Scientist: The target is a HicA family toxin of a type II toxin-antitoxin system, from unclassified Planctomycetota, possibly just one domain of it: MAERVPFGLVLELLESHGWRLQRIVQPYRIFTKGRELPILIPVEDKMVSTVYVDKIERILRTEGESE

The starting nanobody, numbered sequentially along its chain, is: EVQLVESGGGLVQPGGSLRLSCAASGRTSSIDLFAWFRQAPGQEREFVAGILTSGDYPLYADSVRGRFTNSRDNSKNTLYLQMNSLRAEDTAVYYCAATRKLGLFIAHLPEEVDYWGQGTLVTVSS

A model of the two together, with the target as the first chain:
């Protein structure tokens, strides 16, 4: 049930929406875009929990709506 | 278990400055994020500033970036919020907050916080 996806896919998703990996403060990968609050993503064994992926997708959807 | 005690609130004129303090005690080594939230009348608590403990990496809400500085003194187990160029919209009760295991962090809702302080009132008014 609590499945995980490779971080590489999450990175591609975020980069395609203008987010960039700014810094690594283990276990977190810190993404920034302009003046938005940073997105901090916990990464374990190069994997990201699907719970966080779902939240990221909502963020990216909402970002498009506010434009 | 972690206890947080805020101090430093008060009345200040627009353009003025205040420095808030938060004394942290207990099992503070388990905390991944210390943060400041604020709540204005009729509003939900909103994130203001935070510090990731593993690298002392600061985070700021856009509305306060450039005006507020969040810092931590590990030797005193104390967090500070230096608030400059204060505006009427900064009027709120300010809460110190601590989160043990930070999940995904974005413009965060207060429900992810593990420990809250009692709050300190900041009033910006002429």
């Amino acid at each position: 049930m609590a499945e995980r996806v490779p971080f590489g896919l999450v990175l591609e998703l975020l980069e395609s929406h203008g987010w960039r990996l700014q810094r690594i403060v283990q276990p977190y990968r810190i993404f920034t875009k302009g003046r938005e609050l940073p997105i901090l993503i916990p990464v374990e064994d190069k994997m990201v929990s699907t719970v966080y992926v779902d939240k990221i997708e909502r963020i990216l959807r909402t970002e498009g709506e506010s434009e | 278990e972690v206890q947080l005690v805020e101090s430093g609130g008060g009345l200040v004129q627009p353009g003025g400055s205040l420095r808030l303090s938060c004394a942290a005690s207990g099992r503070t080594s388990s905390i991944d994020l210390f943060a400041w939230f604020r709540q204005a009348p009729g509003q939900e608590r909103e994130f203001v500033a935070g510090i990731l403990t593993s690298g002392d990496y600061p985070l700021y809400a856009d509305s306060v970036r450039g005006r507020f500085t969040n810092s931590r003194d590990n030797s005193k187990n104390t967090l500070y919020l230096q608030m400059n160029s204060l505006r009427a919209e900064d009027t709120a009760v300010y809460y110190c907050a601590a989160t043990r295991k930070l999940g995904l962090f974005i413009a965060h809702l207060p429900e992810e916080v593990d420990y809250w302080g009692q709050g300190t009132l900041v009033t910006v008014s002429s």

Colleague: Every structure and binding effect here is a model's presumably reasonable guess, and none is measured.

Scientist: What happens with proline in place of Leu102, in the binder's CDR3?

Colleague: Computed binding stays about the same, so the starting design remains the current lead. Leu102 rests against the target's Tyr28 and hydrogen-bonds to it through the backbone. Proline, which has no backbone NH, loses that bond but keeps the packing, and the binder's Leu52 also reaches Tyr28.

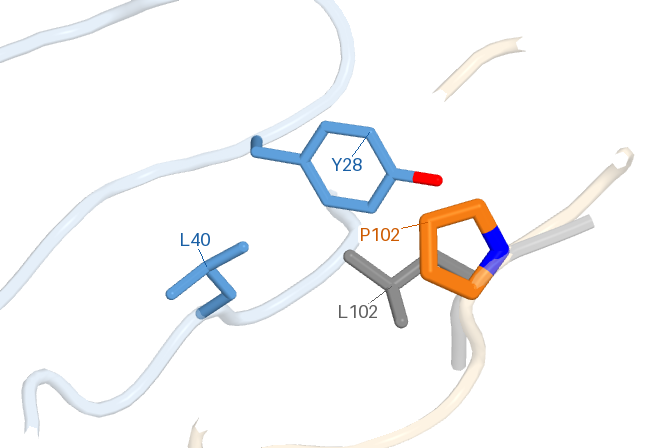
Proline in place of Leu102 beside target Tyr28 and Leu40, with the old side chain gray, the new one orange and target residues blue. Dashes in these pictures mark polar contacts in a single prediction; the text follows the consensus of the predictions, so the two can differ.

Scientist: And that proline together with glycine in place of Leu104, also in CDR3?

Colleague: The calculation has no real preference, and neither swap is kept. Leu104 lies against the target's Ile41 and its helix residues Tyr52, Lys55 and Ile56, whereas Gly104 and Pro102 only graze the target. A new hydrogen bond from binder Ser54 to the backbone of target Gln26 may offset some of the loss.

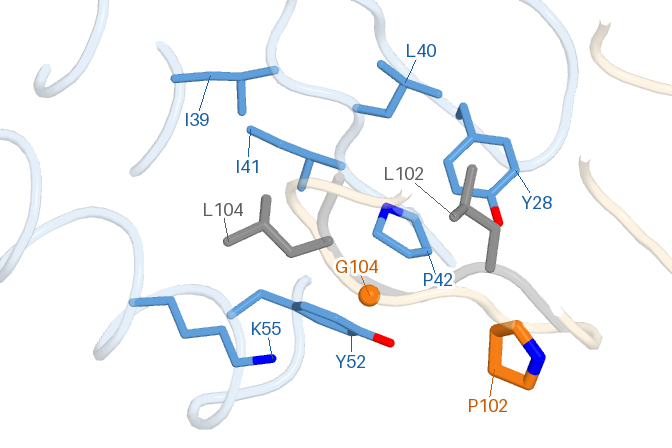
Glycine in place of Leu104 and proline in place of Leu102, with target Tyr28, Leu40, Tyr52 and Lys55.

Scientist: What about glycine in place of Leu104 alone?

Colleague: It is predicted to bind about as well, leaving the current lead unchanged. Only a faint touch on target Tyr52 remains, so leucine's packing seems to bring little net benefit.

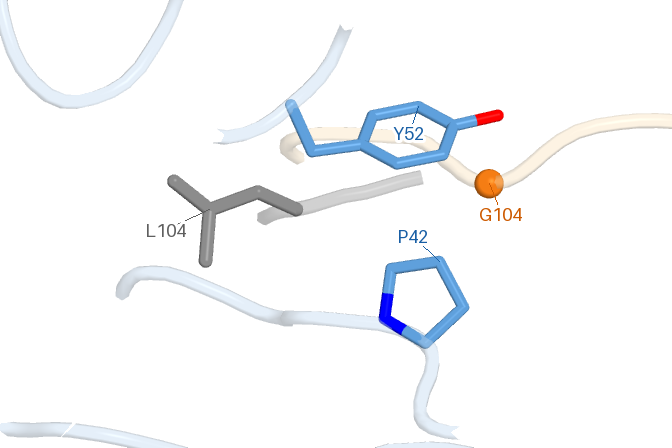
Glycine in place of Leu104 near target Pro42 and Tyr52, with the old binder laid onto the new pose.

Scientist: Suppose we put aspartate in place of both Leu52, in CDR2, and Leu104?

Colleague: That mutant is predicted to bind worse and is dropped. The model cannot place it reliably. The leucines cover target Leu40 and the patch around Ile56, where charges would probably be costly to bury, but the swaps can't be judged separately.

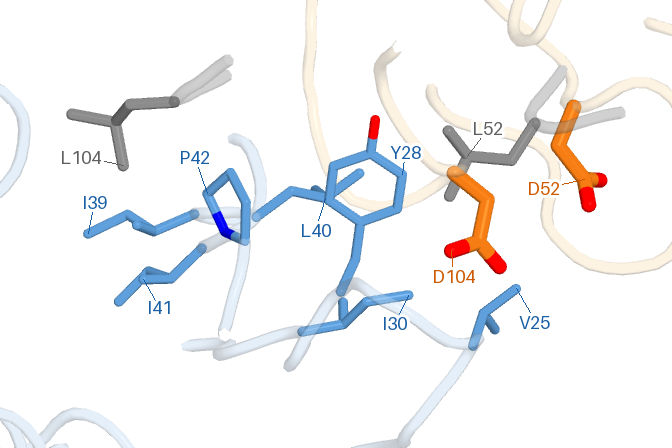
Aspartate in place of Leu52 and Leu104, laid onto the earlier pose, near target Ile30, Leu40 and Ile41.

Scientist: How about proline in place of Leu102 with arginine in place of Ala107, further along CDR3?

Colleague: Computed binding goes up, and this becomes the current lead. Ala107 touches target Leu37, while the long, positive arginine forms a salt bridge with Glu36 in the same loop. Pro102 sits against target Tyr28 and Leu40. Since proline alone is neutral, I suspect the arginine matters more, though they may cooperate.

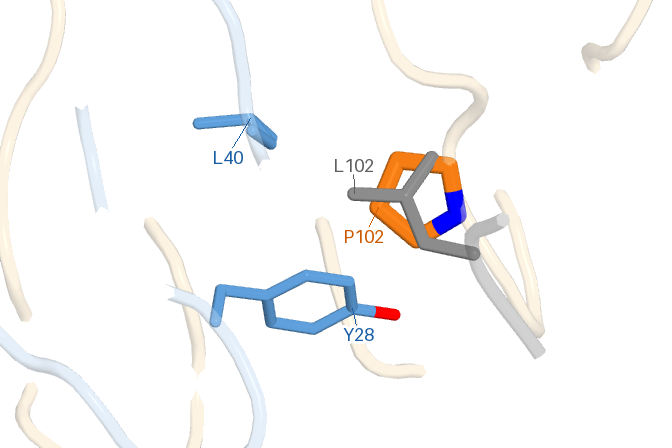
Proline in place of Leu102, with target Tyr28 and Leu40.

Scientist: From there, what does aspartate in place of Pro102 do?

Colleague: The calculation disfavors it, so proline stays. No dependable pose emerges. Proline's ring meets the target's Tyr28 and Leu40, a largely nonpolar surface that presumably cannot repay a carboxylate for the water it sheds.

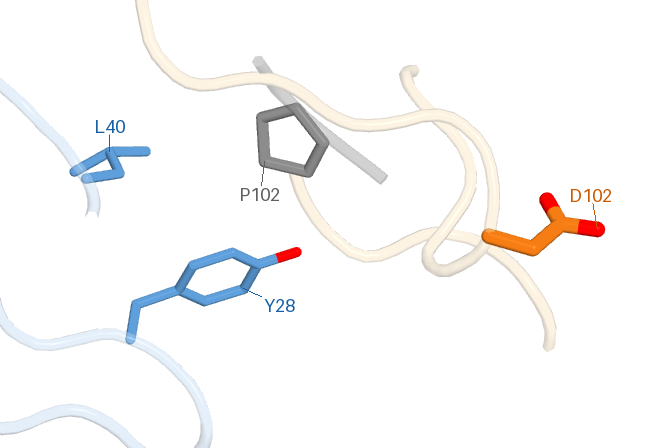
Aspartate in place of Pro102, laid onto the earlier pose, beside target Tyr28 and Leu40.

Scientist: And glutamate in place of Tyr57, in CDR2?

Colleague: It is predicted to weaken binding, and we keep tyrosine. The ring lies across target strand residues Arg23, Val25 and Ile30. Glutamate could in principle pair with that arginine, but the mutant's placement is uncertain, suggesting that broad packing matters more here.

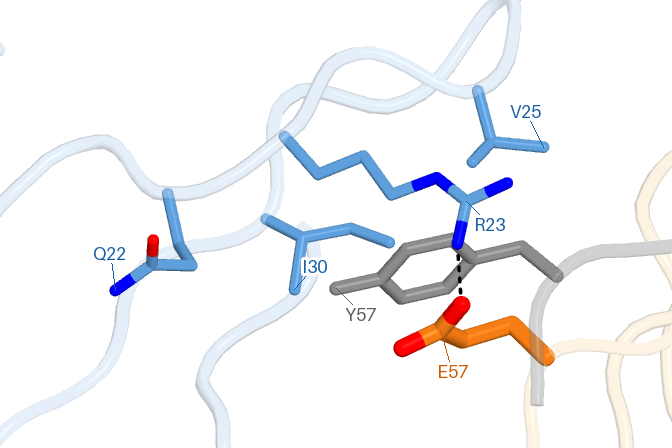
Glutamate in place of Tyr57, with target Arg23, Val25 and Ile30.

Scientist: What about glycine in place of Leu104, now that Pro102 and Arg107 are present?

Colleague: It is predicted to bind far better and becomes the current lead. Position 104 keeps its backbone hydrogen bond to target Leu40 while giving up leucine's packing. Meanwhile binder Phe105 gains contact with target Trp19 and Leu60, and binder His108 hydrogen-bonds to Glu63. Removing the side chain may let CDR3 settle closer. The same swap is neutral in both earlier backgrounds, so its benefit apparently depends on having Arg107.

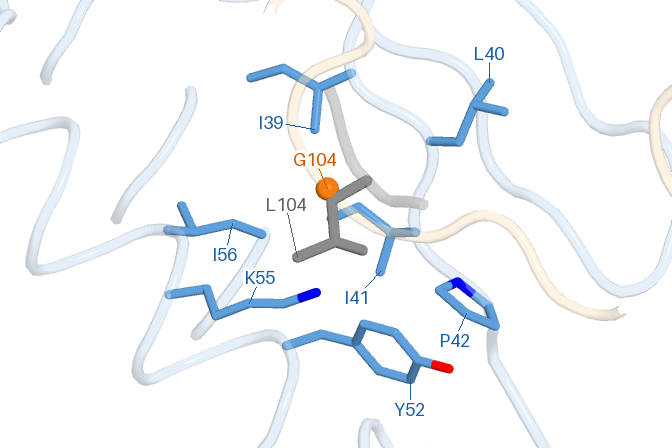
Glycine in place of Leu104, with target Leu40, Ile41, Pro42, Tyr52, Lys55 and Ile56.

Scientist: Take serine in place of the neighboring Gly103, with valine in place of Gly104.

Colleague: Computed binding goes down sharply, and both glycines stay. Ser103, like glycine, hardly meets the target. Val104 keeps the backbone bond to target Leu40 and adds packing on Tyr52 and Ile56, but binder Phe105 loses Trp19. Either side chain might hinder the loop's fit.

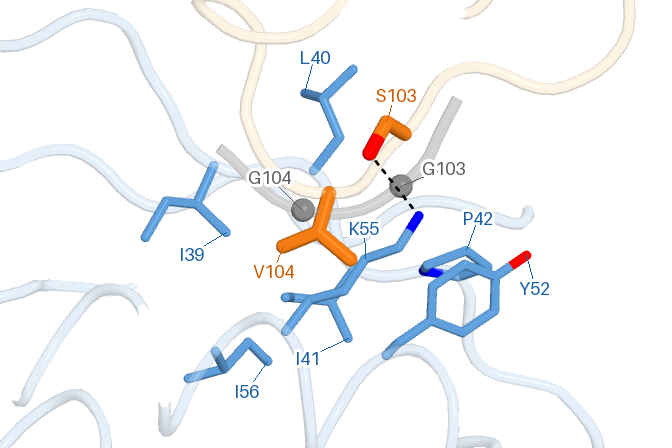
Serine in place of Gly103 and valine in place of Gly104, with target Leu40, Tyr52, Lys55 and Ile56.

Scientist: What of leucine in place of Ile106, in CDR3?

Colleague: Predicted binding is essentially unchanged, and isoleucine is retained. Both residues make a backbone hydrogen bond to target Pro38 and nestle against Pro38 and Leu40. Leucine loses the contact with Leu37, apparently at little cost.

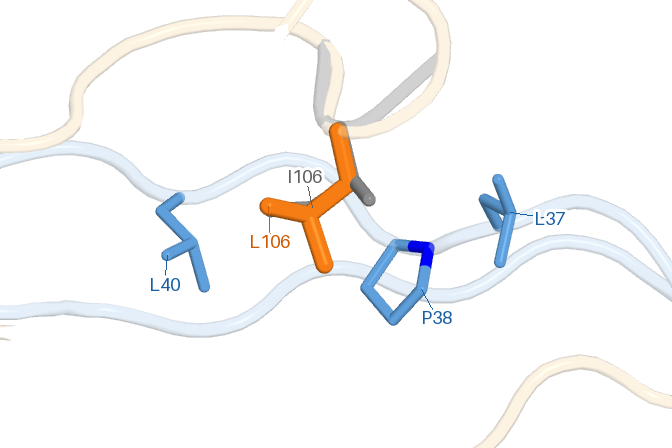
Leucine in place of Ile106, with target Leu37, Pro38 and Leu40.

Scientist: And isoleucine in place of Pro102, plus alanine in place of Gly104?

Colleague: The pair is strongly disfavored by the calculation and is set aside. Ile102 preserves the packing and regains the backbone bond to target Tyr28. Ala104, however, lacks the backbone bond to Leu40, and binder Phe105 slips off Trp19 and Leu60. Even a methyl group may crowd position 104, though isoleucine could share the blame.

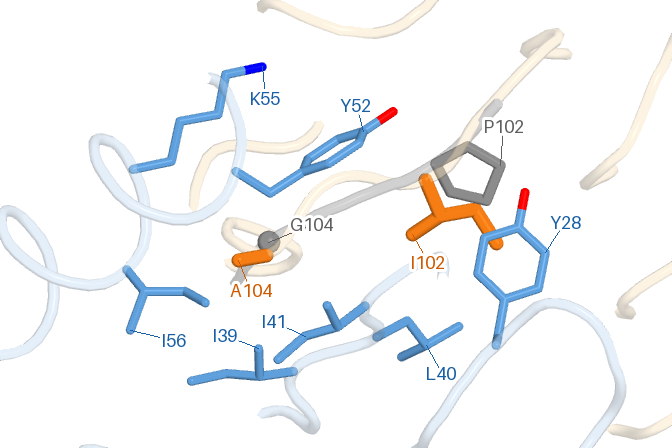
Isoleucine in place of Pro102 and alanine in place of Gly104, with target Tyr28, Leu40, Tyr52 and Lys55.

Scientist: How does lysine in place of Gly103 fare alongside glycine in place of Arg107?

Colleague: That mutant is predicted to bind much worse, so the current lead stands. Arg107's salt bridges, by now to both target Glu36 and Glu63, disappear, and Lys103 merely brushes Tyr52 and Lys55. Binder Gly104 also loses its bond to Leu40, and Phe105 its contact with Trp19. Either swap could be unseating the loop.

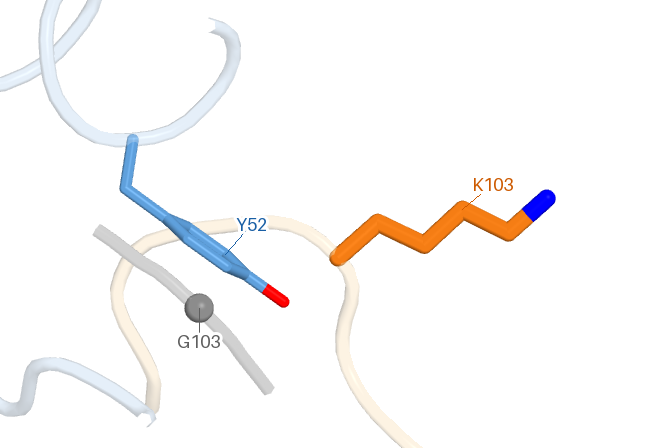
Lysine in place of Gly103 near target Tyr52, with the old binder laid onto the new pose.

Scientist: Consider glutamate in place of Pro102 and aspartate in place of Phe105.

Colleague: Computed binding goes down steeply, and neither is adopted. The model finds no trustworthy arrangement. Phe105 normally fills a hydrophobic pocket formed by target Trp19, Ile39, Ile56, Ile59 and Leu60. A small acid probably suits that poorly, and position 102 is again asked to put a charge beside Tyr28 and Leu40.

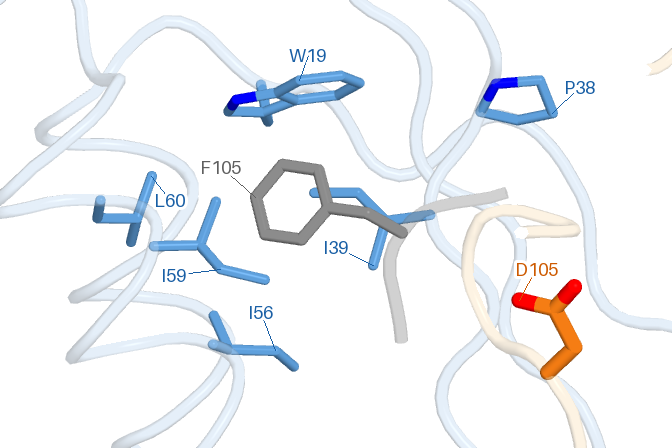
Aspartate in place of Phe105, laid onto the earlier pose, among target Trp19, Ile39, Ile56, Ile59 and Leu60.

Scientist: What about isoleucine in place of the binder's Leu59, in CDR2, with leucine in place of Pro110, in CDR3?

Colleague: Together they are predicted to strengthen binding greatly, giving a new current lead. Leu59 only skims target Ile30, Pro38 and Leu40, while isoleucine sits firmly against Pro38. Neither residue at 110 keeps a stable contact with the target. The contacts don't explain so large a gain, and neither swap can be credited alone.

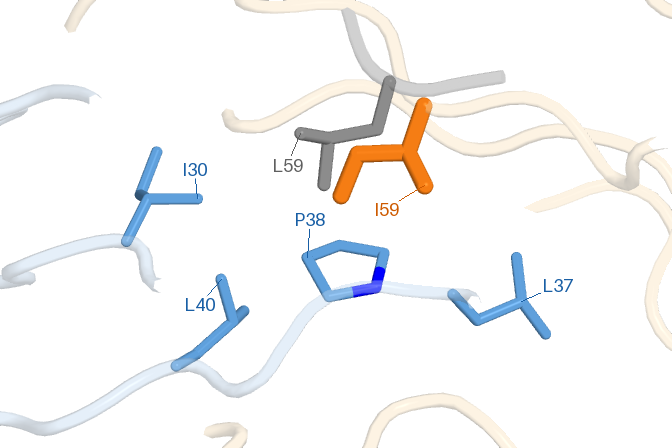
Isoleucine in place of binder Leu59, with target Ile30, Leu37, Pro38 and Leu40.

Scientist: On that background, how does phenylalanine in place of Arg107 do?

Colleague: It is heavily disfavored by the calculation, and arginine stays. The salt bridge to target Glu63 gives way to packing on Leu37, Pro38 and Leu40. The whole pose shifts, separating binder Leu52 from target Ile30 and costing binder Asp62 its packing on Arg35. Arginine's charge seems to anchor the loop in a way that extra packing cannot replace.

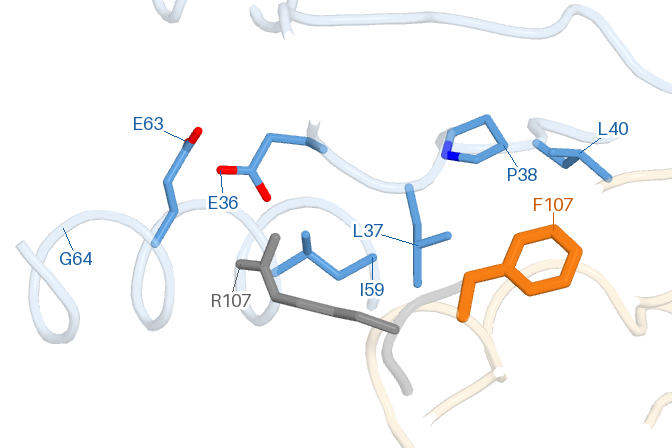
Phenylalanine in place of Arg107, with target Glu36, Leu37, Pro38, Leu40 and Glu63.

Scientist: And going back to leucine in place of Pro102?

Colleague: Computed binding holds roughly level, so the current lead keeps proline. Leucine restores the backbone bond to target Tyr28 and still lies against its ring, but loses Leu40, while binder Lys101 picks up Pro42. Either nonpolar residue appears to serve.

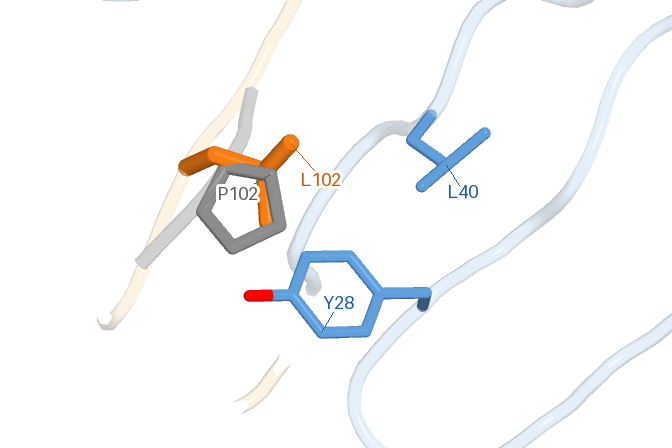
Leucine in place of Pro102, with target Tyr28 and Leu40.

Scientist: What happens with arginine in place of Gly103 and tryptophan in place of Phe105?

Colleague: The mutant is predicted to bind far worse and is not carried forward. Arg103 trades glycine's backbone bond to target Lys55 for packing on Pro42 and Tyr52. Trp105 still touches Trp19 but leaves Ile56 and Leu60, reaching toward Glu36 and Leu37, and binder Arg107 loses Glu63. Added bulk at either position may displace the loop.

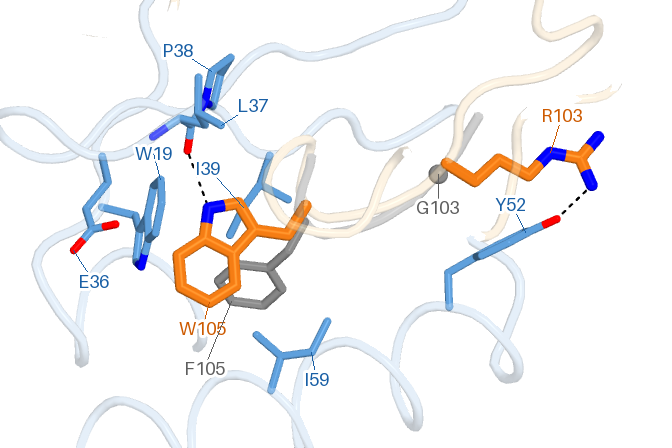
Arginine in place of Gly103 and tryptophan in place of Phe105, with target Trp19, Glu36, Leu37, Tyr52 and Ile59.

Scientist: Which design comes out best overall?

Colleague: The one carrying Ile59, Pro102, Gly104, Arg107 and Leu110. It has a confidently modelled interface and is predicted to bind far better than the start: EVQLVESGGGLVQPGGSLRLSCAASGRTSSIDLFAWFRQAPGQEREFVAGILTSGDYPIYADSVRGRFTNSRDNSKNTLYLQMNSLRAEDTAVYYCAATRKPGGFIRHLLEEVDYWGQGTLVTVSS

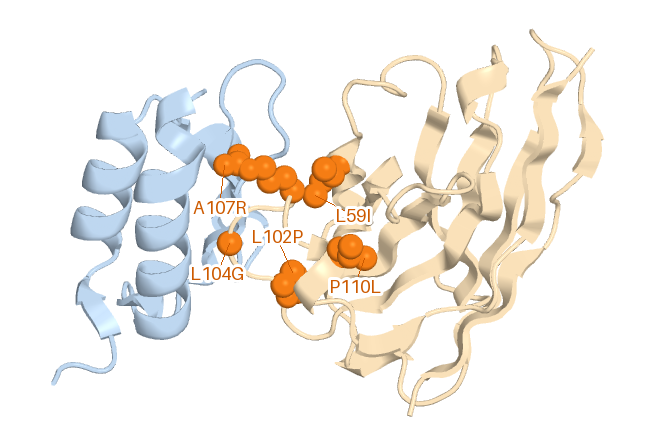
The whole final complex, target pale blue and binder pale orange, with side chains that differ from the start as orange spheres.

Scientist: So what does this target want from a binder?

Colleague: The predictions favor a CDR3 whose backbone pairs with the target's Leu40 and Pro38, through Gly104 and Ile106, while Phe105 fills the pocket between Trp19 and the helix. They favor glycine at 104 once arginine is at 107, within reach of target Glu36 or Glu63. Proline or leucine suits 102, and isoleucine or leucine suits 106.

In CDR2, the favored design has Leu52 and Tyr57 covering the target's strands around Val25 and Ile30, and its Ile59 is supported only as a pair with Leu110. Around the edge, binder Asp32 hydrogen-bonds to Tyr28, and Asp62 and Glu112 pair with Arg35 and Lys55, though no swap tests these.

The predictions argue against acids at 57 or 102, and against phenylalanine at 107. Less certainly, because those swaps come in pairs, they also disfavor acids on the other hydrophobic contacts, tryptophan at 105, and side chains added back to the glycines at 103 and 104.